# Reading a nanobody interface on a MoaD family protein

The starting design is a nanobody that lays its three CDR loops and part of its framework across strands, loops and a helix of a MoaD family protein from Coprothermobacter proteolyticus. Every structure and every verdict on binding here comes from computation, with nothing measured.

Target: MKLEVEFFATLRLKLPKPTYEVDMPEGSTVKDLMRELDRITGQPVSEELFRGDEVIPGTVLLLNGKNILHLNGIHTPLEPGKVAVFPPVAGG

Starting nanobody: QVQLQESGGGLVQAGGSLRLSCVASGRISSSNLWVWFRQAPGKERKFVAAILLGDTDYAESVKGRFTISRDNAKNTVHLQMNSLKPEDTAVYYCHSEDPYTLPEYWGKGTQVTVSS

Predicted starting complex, target first:
Amino acid sequence: MKLEVEFFATLRLKLPKPTYEVDMPEGSTVKDLMRELDRITGQPVSEELFRGDEVIPGTVLLLNGKNILHLNGIHTPLEPGKVAVFPPVAGG
Amino acid sequence: QVQLQESGGGLVQAGGSLRLSCVASGRISSSNLWVWFRQAPGKERKFVAAILLGDTDYAESVKGRFTISRDNAKNTVHLQMNSLKPEDTAVYYCHSEDPYTLPEYWGKGTQVTVSS
């Protein structure tokens, strides 16, 4: 399934590109996506967003506009479309 | 309790513009996420645009035509909708949530109808 992942705030400054196109197997979860993003960016992106399987307070990860905290957190099944990633902490 | 109220919907011809507003009745943190969704008849509610601390994100179908913004009061979010198409016809819902404490709020929606 095709996903476009866009990083915002401090992650835009740390990463080589602000946006990545990612192809994930059907049935993949946000956890699987985090592992793949760490691999393709070469950065521990997952550690900026999650502590273990729990969302770090202030993290906003939108799957087609819906915050995964209102879904199933890191275990949320992926859907084709767009993922927007905002790390914790305002204005940095 | 905070309540969100949308306004600015209506009937417009294709190619026209509308400006939606969403006003919160109480305090909203500067760190709140704001999202516009829309729902066409018989369809699922779909993402339109989001704003968090000045960063904006858009659905591909509206990029370049719609602009989300937050005013200086931070209790109001706008959606400027330009170059409207019949496919943009839907009820538009305002949503806000605090990413630290997780209360979320939804408006009742405002109808946008784009005639060809």

Numbering runs sequentially along each chain, without an antibody scheme. The binder's Leu33 and Leu52 cover a hydrophobic patch of target Val60, Leu62 and Phe86, while framework Phe37 and Phe47 rest on the target's Asn64–Lys66 loop. Each candidate makes swaps in the baseline, the best binder so far.

## T56W and L102W

Q: CDR2 Thr56 grazes target Phe8, and CDR3 Leu102 leans on target Leu69. What happens with tryptophan at both?

A: The modelled interface deteriorates. Trp56 still only grazes, while Trp102 adds target Pro57, so the contacts leave the loss unexplained.

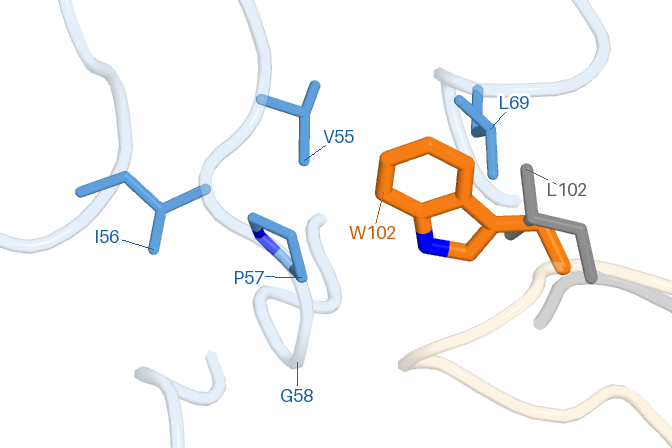
L102W near target Pro57 and Leu69, with the old side chain gray, the new one orange and target residues blue. Throughout, dashed lines are the polar contacts of just the one model drawn; the text counts only contacts that most of the models share.

## E97D and P99T

Q: In CDR3, Glu97 hydrogen-bonds to target Asn67 and His70, while Pro99 touches target Val60 and bonds backbone to backbone with Gly58. How do aspartate and threonine compare?

A: They are computed to be highly unfavorable, leaving no reliable pose. A shorter acid may fall short of its partners, or losing proline may loosen the loop.

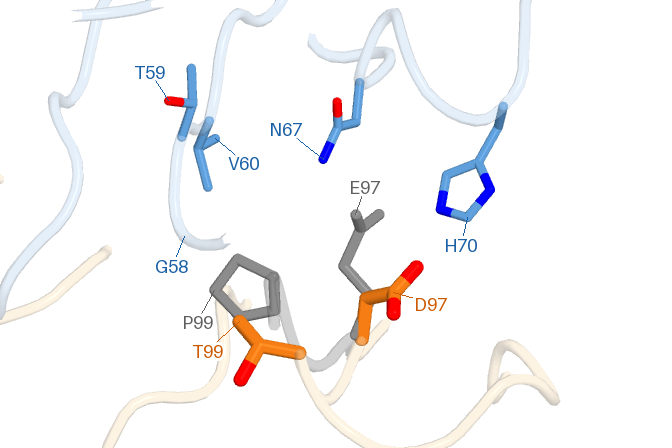
E97D and P99T overlaid on the baseline pose, near target Gly58, Asn67 and His70.

## L52W and E97T

Q: CDR2 Leu52 lies against target Val60 and Phe86. What if it becomes tryptophan while Glu97, partner of target Asn67 and His70, becomes threonine?

A: Predicted binding is far worse, and the binder's placement is uncertain. Crowding and lost hydrogen bonds are both plausible causes.

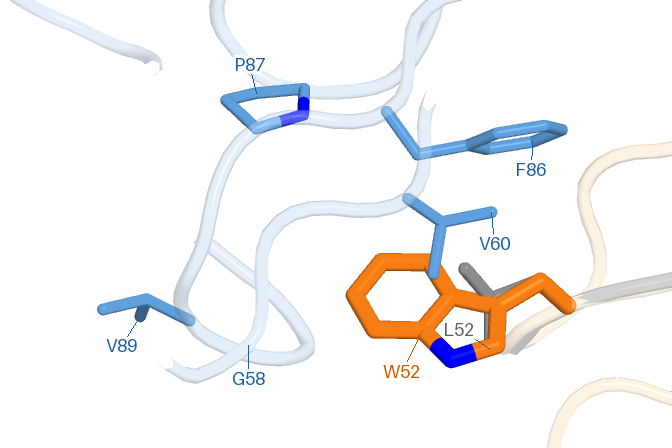
L52W overlaid on the baseline pose, near target Val60 and Phe86.

## L33E and L53Q

Q: CDR1 Leu33 covers target Val60 and Leu62, whereas CDR2 Leu53 has no lasting contact. What do glutamate and glutamine do here?

A: The modelled interface deteriorates sharply, with no dependable pose. Burying a charge against hydrophobic side chains is probably costly.

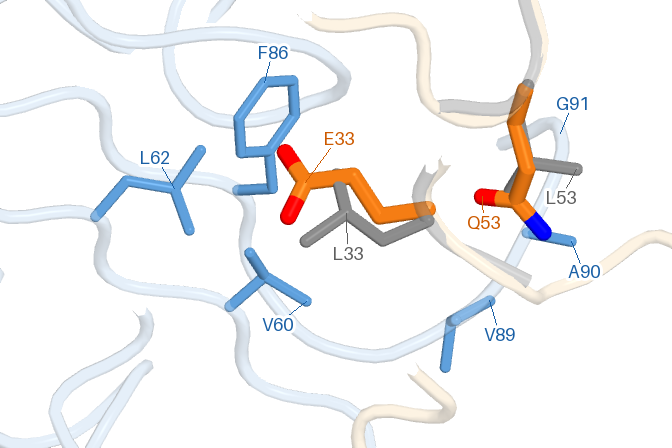
L33E and L53Q overlaid on the baseline pose, near target Val60, Leu62 and Phe86.

## L52D and Y100R

Q: CDR3 Tyr100 rests on target Pro57 and Gly58 and hydrogen-bonds to the Val89 backbone. What follows from arginine there, with aspartate replacing Leu52 on the hydrophobic patch?

A: This candidate is predicted to bind much worse and cannot be placed reliably. Both swaps put charge on largely nonpolar surfaces, a likely mismatch.

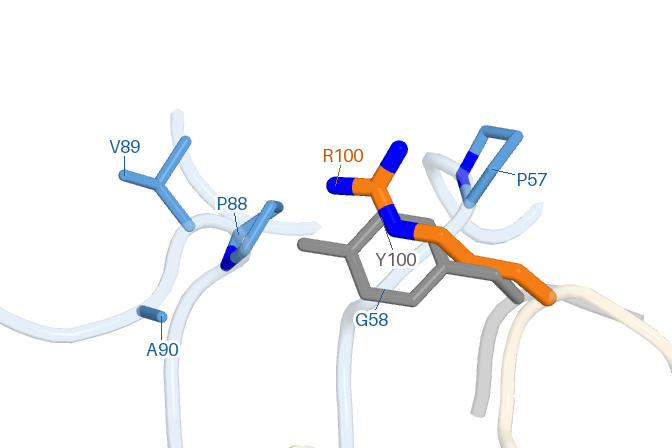
Y100R overlaid on the baseline pose, near target Pro57, Gly58 and Val89.

## L52Q and Y100N

Q: Suppose the same residues, facing target Val60 and Pro57 respectively, become neutral amides?

A: The computed result is again very unfavorable, with no trustworthy pose. Losing hydrophobic surface seems costly even without added charge.

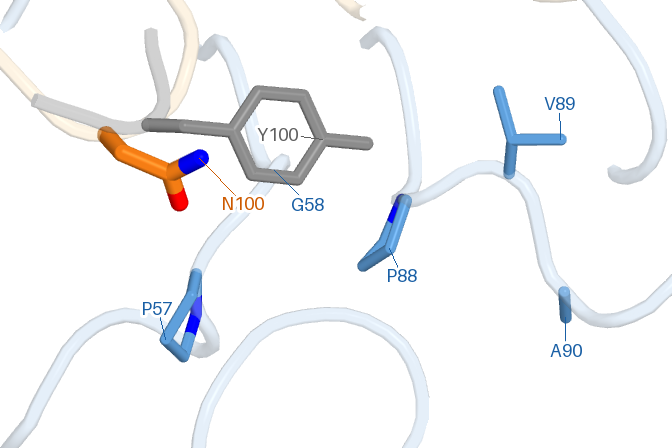
Y100N near target Pro57, Gly58 and Val89.

## D55Y and Y58V

Q: In CDR2, Asp55 touches target Phe8 and Phe86 and hydrogen-bonds to the Ala9 backbone, while Tyr58 brushes target Lys82. How do tyrosine and valine fare?

A: The pair is predicted to bind worse. Tyr55 meets target Phe8 and Ala9 but lacks the hydrogen bond and the Phe86 contact, which may contribute. Val58 remains marginal.

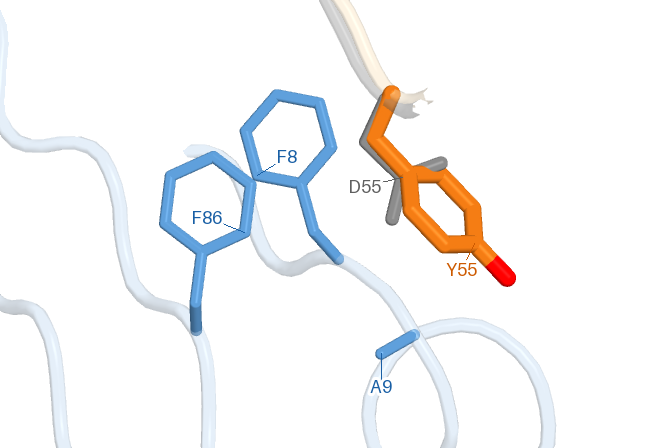
D55Y near target Phe8, Ala9 and Phe86.

## L33F and Y100L

Q: What if Leu33, on target Val60 and Leu62, gains a ring while Tyr100, by target Pro57, Gly58 and Val89, loses one?

A: The modelled interface deteriorates. Phe33 adds target Asn67 and Leu100 keeps the packing, but hydrogen bonds to the target's Val89 and Gly58 backbones disappear. The bulkier Phe33 may be nudging CDR3.

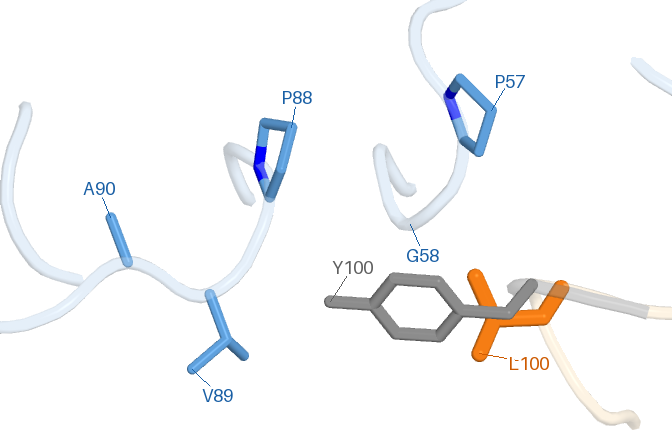
Y100L near target Pro57, Gly58 and Val89.

## L33A and Y58R

Q: Now Leu33, over the hydrophobic patch, shrinks to alanine, and Tyr58, skimming target Lys82, becomes arginine. What is the effect?

A: Much worse binding is predicted, without a settled pose. Alanine probably leaves a gap, and arginine may repel the lysine.

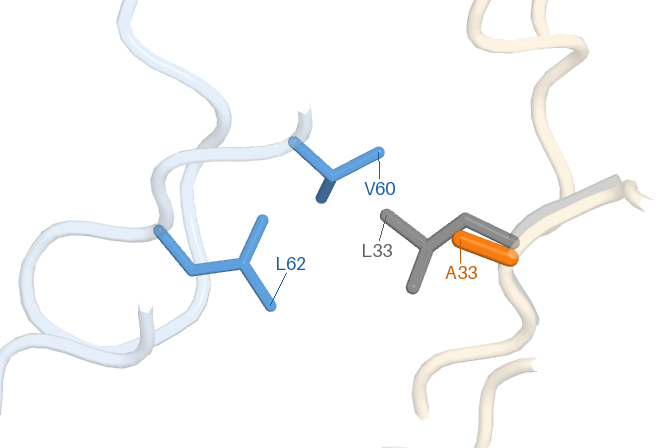
L33A near target Val60 and Leu62.

## L52E and Y58R

Q: What about that same arginine near target Lys82, with glutamate replacing Leu52 against target Val60 and Phe86?

A: The combination is computed to be strongly unfavorable, its pose unresolved. An acid likely suits this patch poorly, though arginine may share the blame.

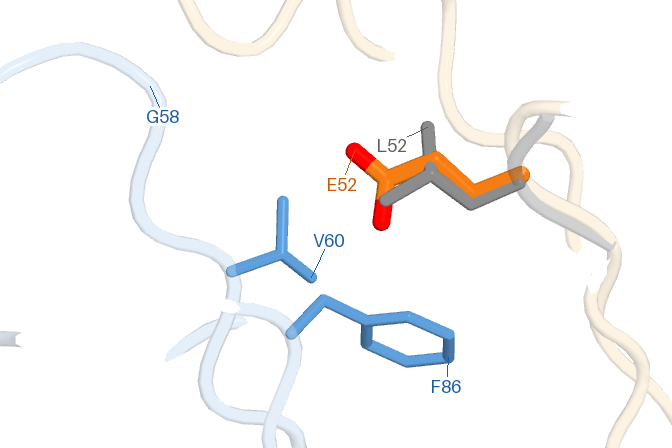
L52E overlaid on the baseline pose, near target Val60 and Phe86.

## G54E and D57A

Q: In CDR2, Gly54 has no regular partner. Asp57 touches target Phe8, forms a salt bridge with Lys82 and lies near Glu6. What if the acid moves from position 57 to 54?

A: The modelled interface improves, making this the new baseline. Ala57 retains target Phe8, Tyr58 gains a backbone hydrogen bond with target Lys82, and Glu54 stays unengaged. Relief from the target's Glu6 charge may outweigh the lost salt bridge.

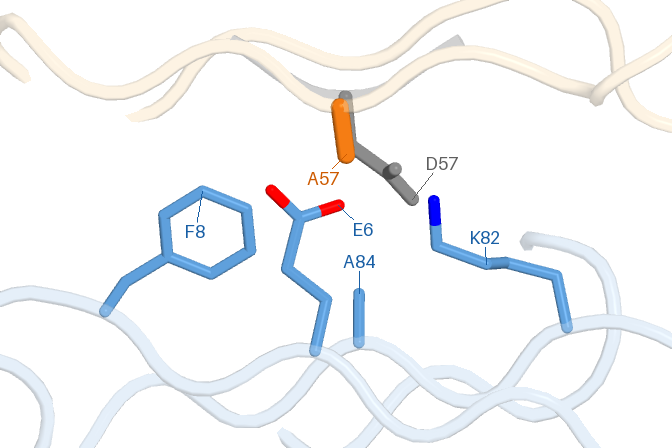
D57A near target Glu6, Phe8 and Lys82.

## L33N and E104D

Q: Leu33 sits on target Val60 and Leu62, and CDR3 Glu104 on target His70. How do asparagine and aspartate serve?

A: They are predicted to bind far worse. Asp104 keeps its contact, but Asn33 scarcely reaches the patch, pointing to lost hydrophobic packing.

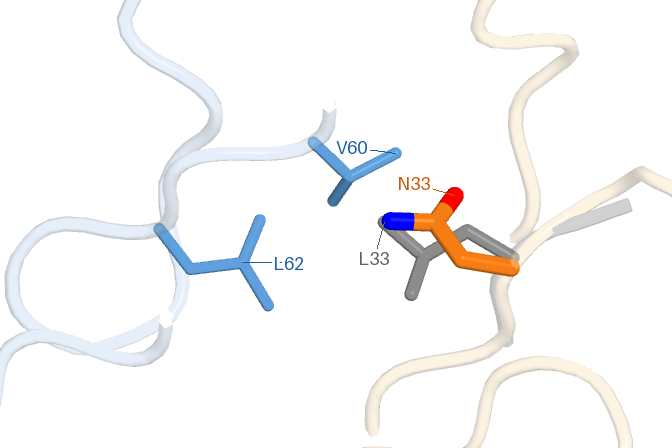
L33N near target Val60 and Leu62.

## L52V and D55V

Q: Leu52 spans target Val60 and Phe86, and Asp55 meets target Phe8 and Phe86. What do two valines bring?

A: The modelled interface deteriorates greatly, despite a new salt bridge from binder Lys63 to target Glu6. Val55 keeps both neighbors, but Val52 loses target Val60 and Leu33 loses target Leu62. Valine seems too short at 52.

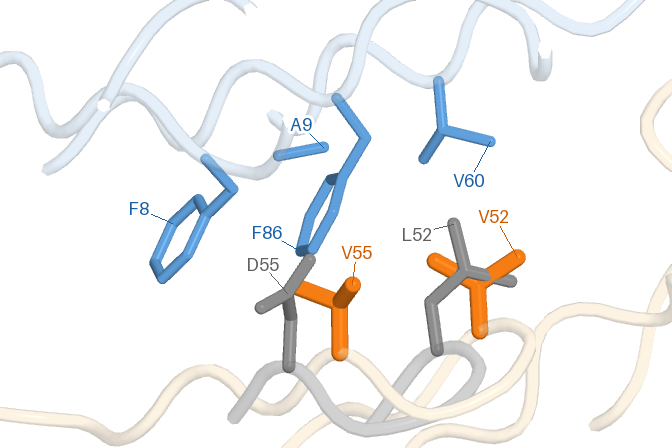
L52V and D55V near target Phe8, Val60 and Phe86.

## A57G and Y100N

Q: Ala57 touches target Phe8, and Tyr100 covers target Pro57 and Gly58. What happens when both get smaller?

A: The swaps are computed to be very unfavorable. Gly57 hardly reaches its neighbor, and Asn100 trades packing for a hydrogen bond to the target's Gly58 backbone, apparently too little compensation.

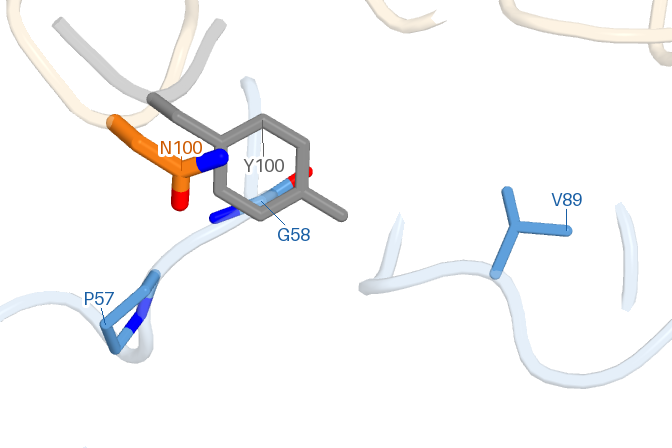
Y100N near target Pro57 and Gly58.

## T56S and Y100L

Q: Thr56, grazing target Phe8, becomes serine, while Tyr100, on target Pro57 and Gly58, becomes leucine. Which way does this go?

A: The candidate is predicted to bind better and becomes the baseline. Ser56 still grazes, Leu100 holds only target Pro57, and Pro99 slips off target Gly58, so contacts do not explain the gain. Y100L's earlier setback may reflect its partner swap or the different baseline.

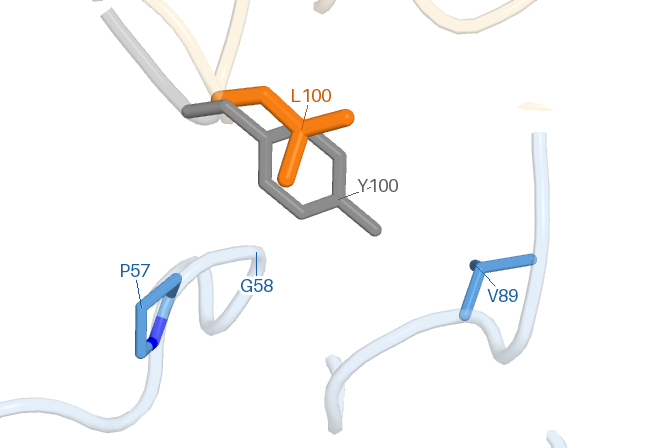
Y100L near target Pro57, Gly58 and Val89.

## L100F and P103D

Q: In CDR3, Leu100 touches target Pro57, and Pro103 has no stable contact. What comes of phenylalanine and aspartate?

A: The modelled interface improves, and both swaps carry forward. Phe100 spreads over target Pro57, Gly58, Val89 and Gly92. Pro99 regains target Gly58, while Glu104 leaves target His70. The ring's broader packing probably helps, although the unengaged Asp103 could act through loop shape.

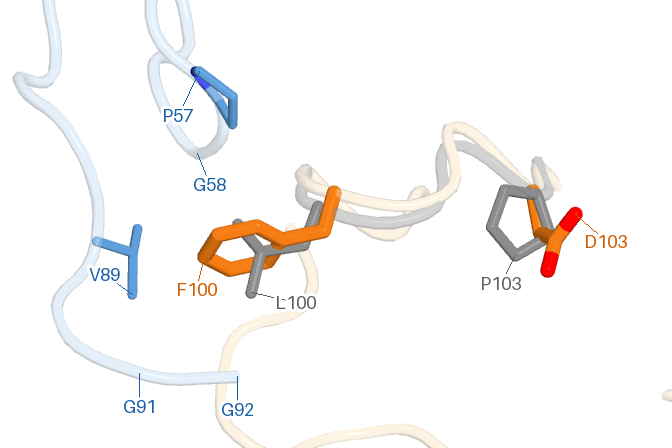
L100F and P103D, with target Pro57, Gly58, Val89 and Gly92.

## L52Y and A57T

Q: Leu52 now touches target Val60, Phe86 and Val89, and Ala57 touches target Phe8. What do two hydroxyl-bearing replacements do?

A: Predicted binding is about the same, so the baseline stands. Tyr52 keeps target Val60 and Phe86, and Thr57 hydrogen-bonds to target Glu6 and Lys82. However, packing against target Val89 and the bond from Asp55 to target Ala9 are lost. Gains and losses may cancel.

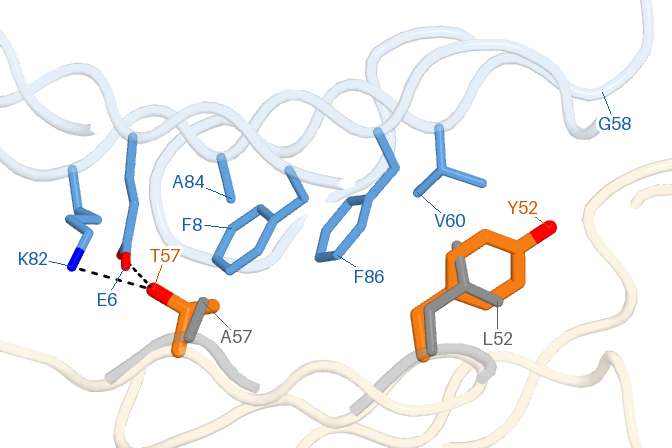
L52Y and A57T near target Glu6, Val60, Lys82 and Phe86.

## The resulting design and the target's preferences

The best design carries G54E, T56S, D57A, Y100F and P103D. Its interface is confidently modelled, and it is predicted to bind far better than the start.

Final nanobody: QVQLQESGGGLVQAGGSLRLSCVASGRISSSNLWVWFRQAPGKERKFVAAILLEDSAYAESVKGRFTISRDNAKNTVHLQMNSLKPEDTAVYYCHSEDPFTLDEYWGKGTQVTVSS

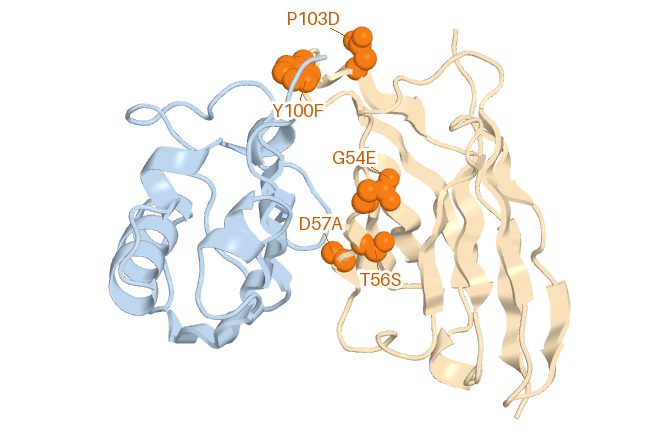
The final complex, with the target pale blue, the binder pale orange and changed side chains as orange spheres.

Because swaps come in pairs, preferences at single positions are inferences. The predictions favor leucines at binder positions 33 and 52 over target Val60, Leu62 and Phe86, with tyrosine apparently tolerated at 52. They favor a hydrophobic residue at 100, especially phenylalanine, against the target's loops, and a small uncharged side chain at 57 beside target Phe8 and Glu6.

Around this core, the favored design keeps Asp55 bonded to the target's Ala9 backbone and Glu97 to target Asn67 and His70, with packing from binder Phe37, Phe47, Pro99 and Leu102. The predictions disfavor charges, amides or undersized side chains at 33, 52 and 100, and they do not reliably reward extra bulk.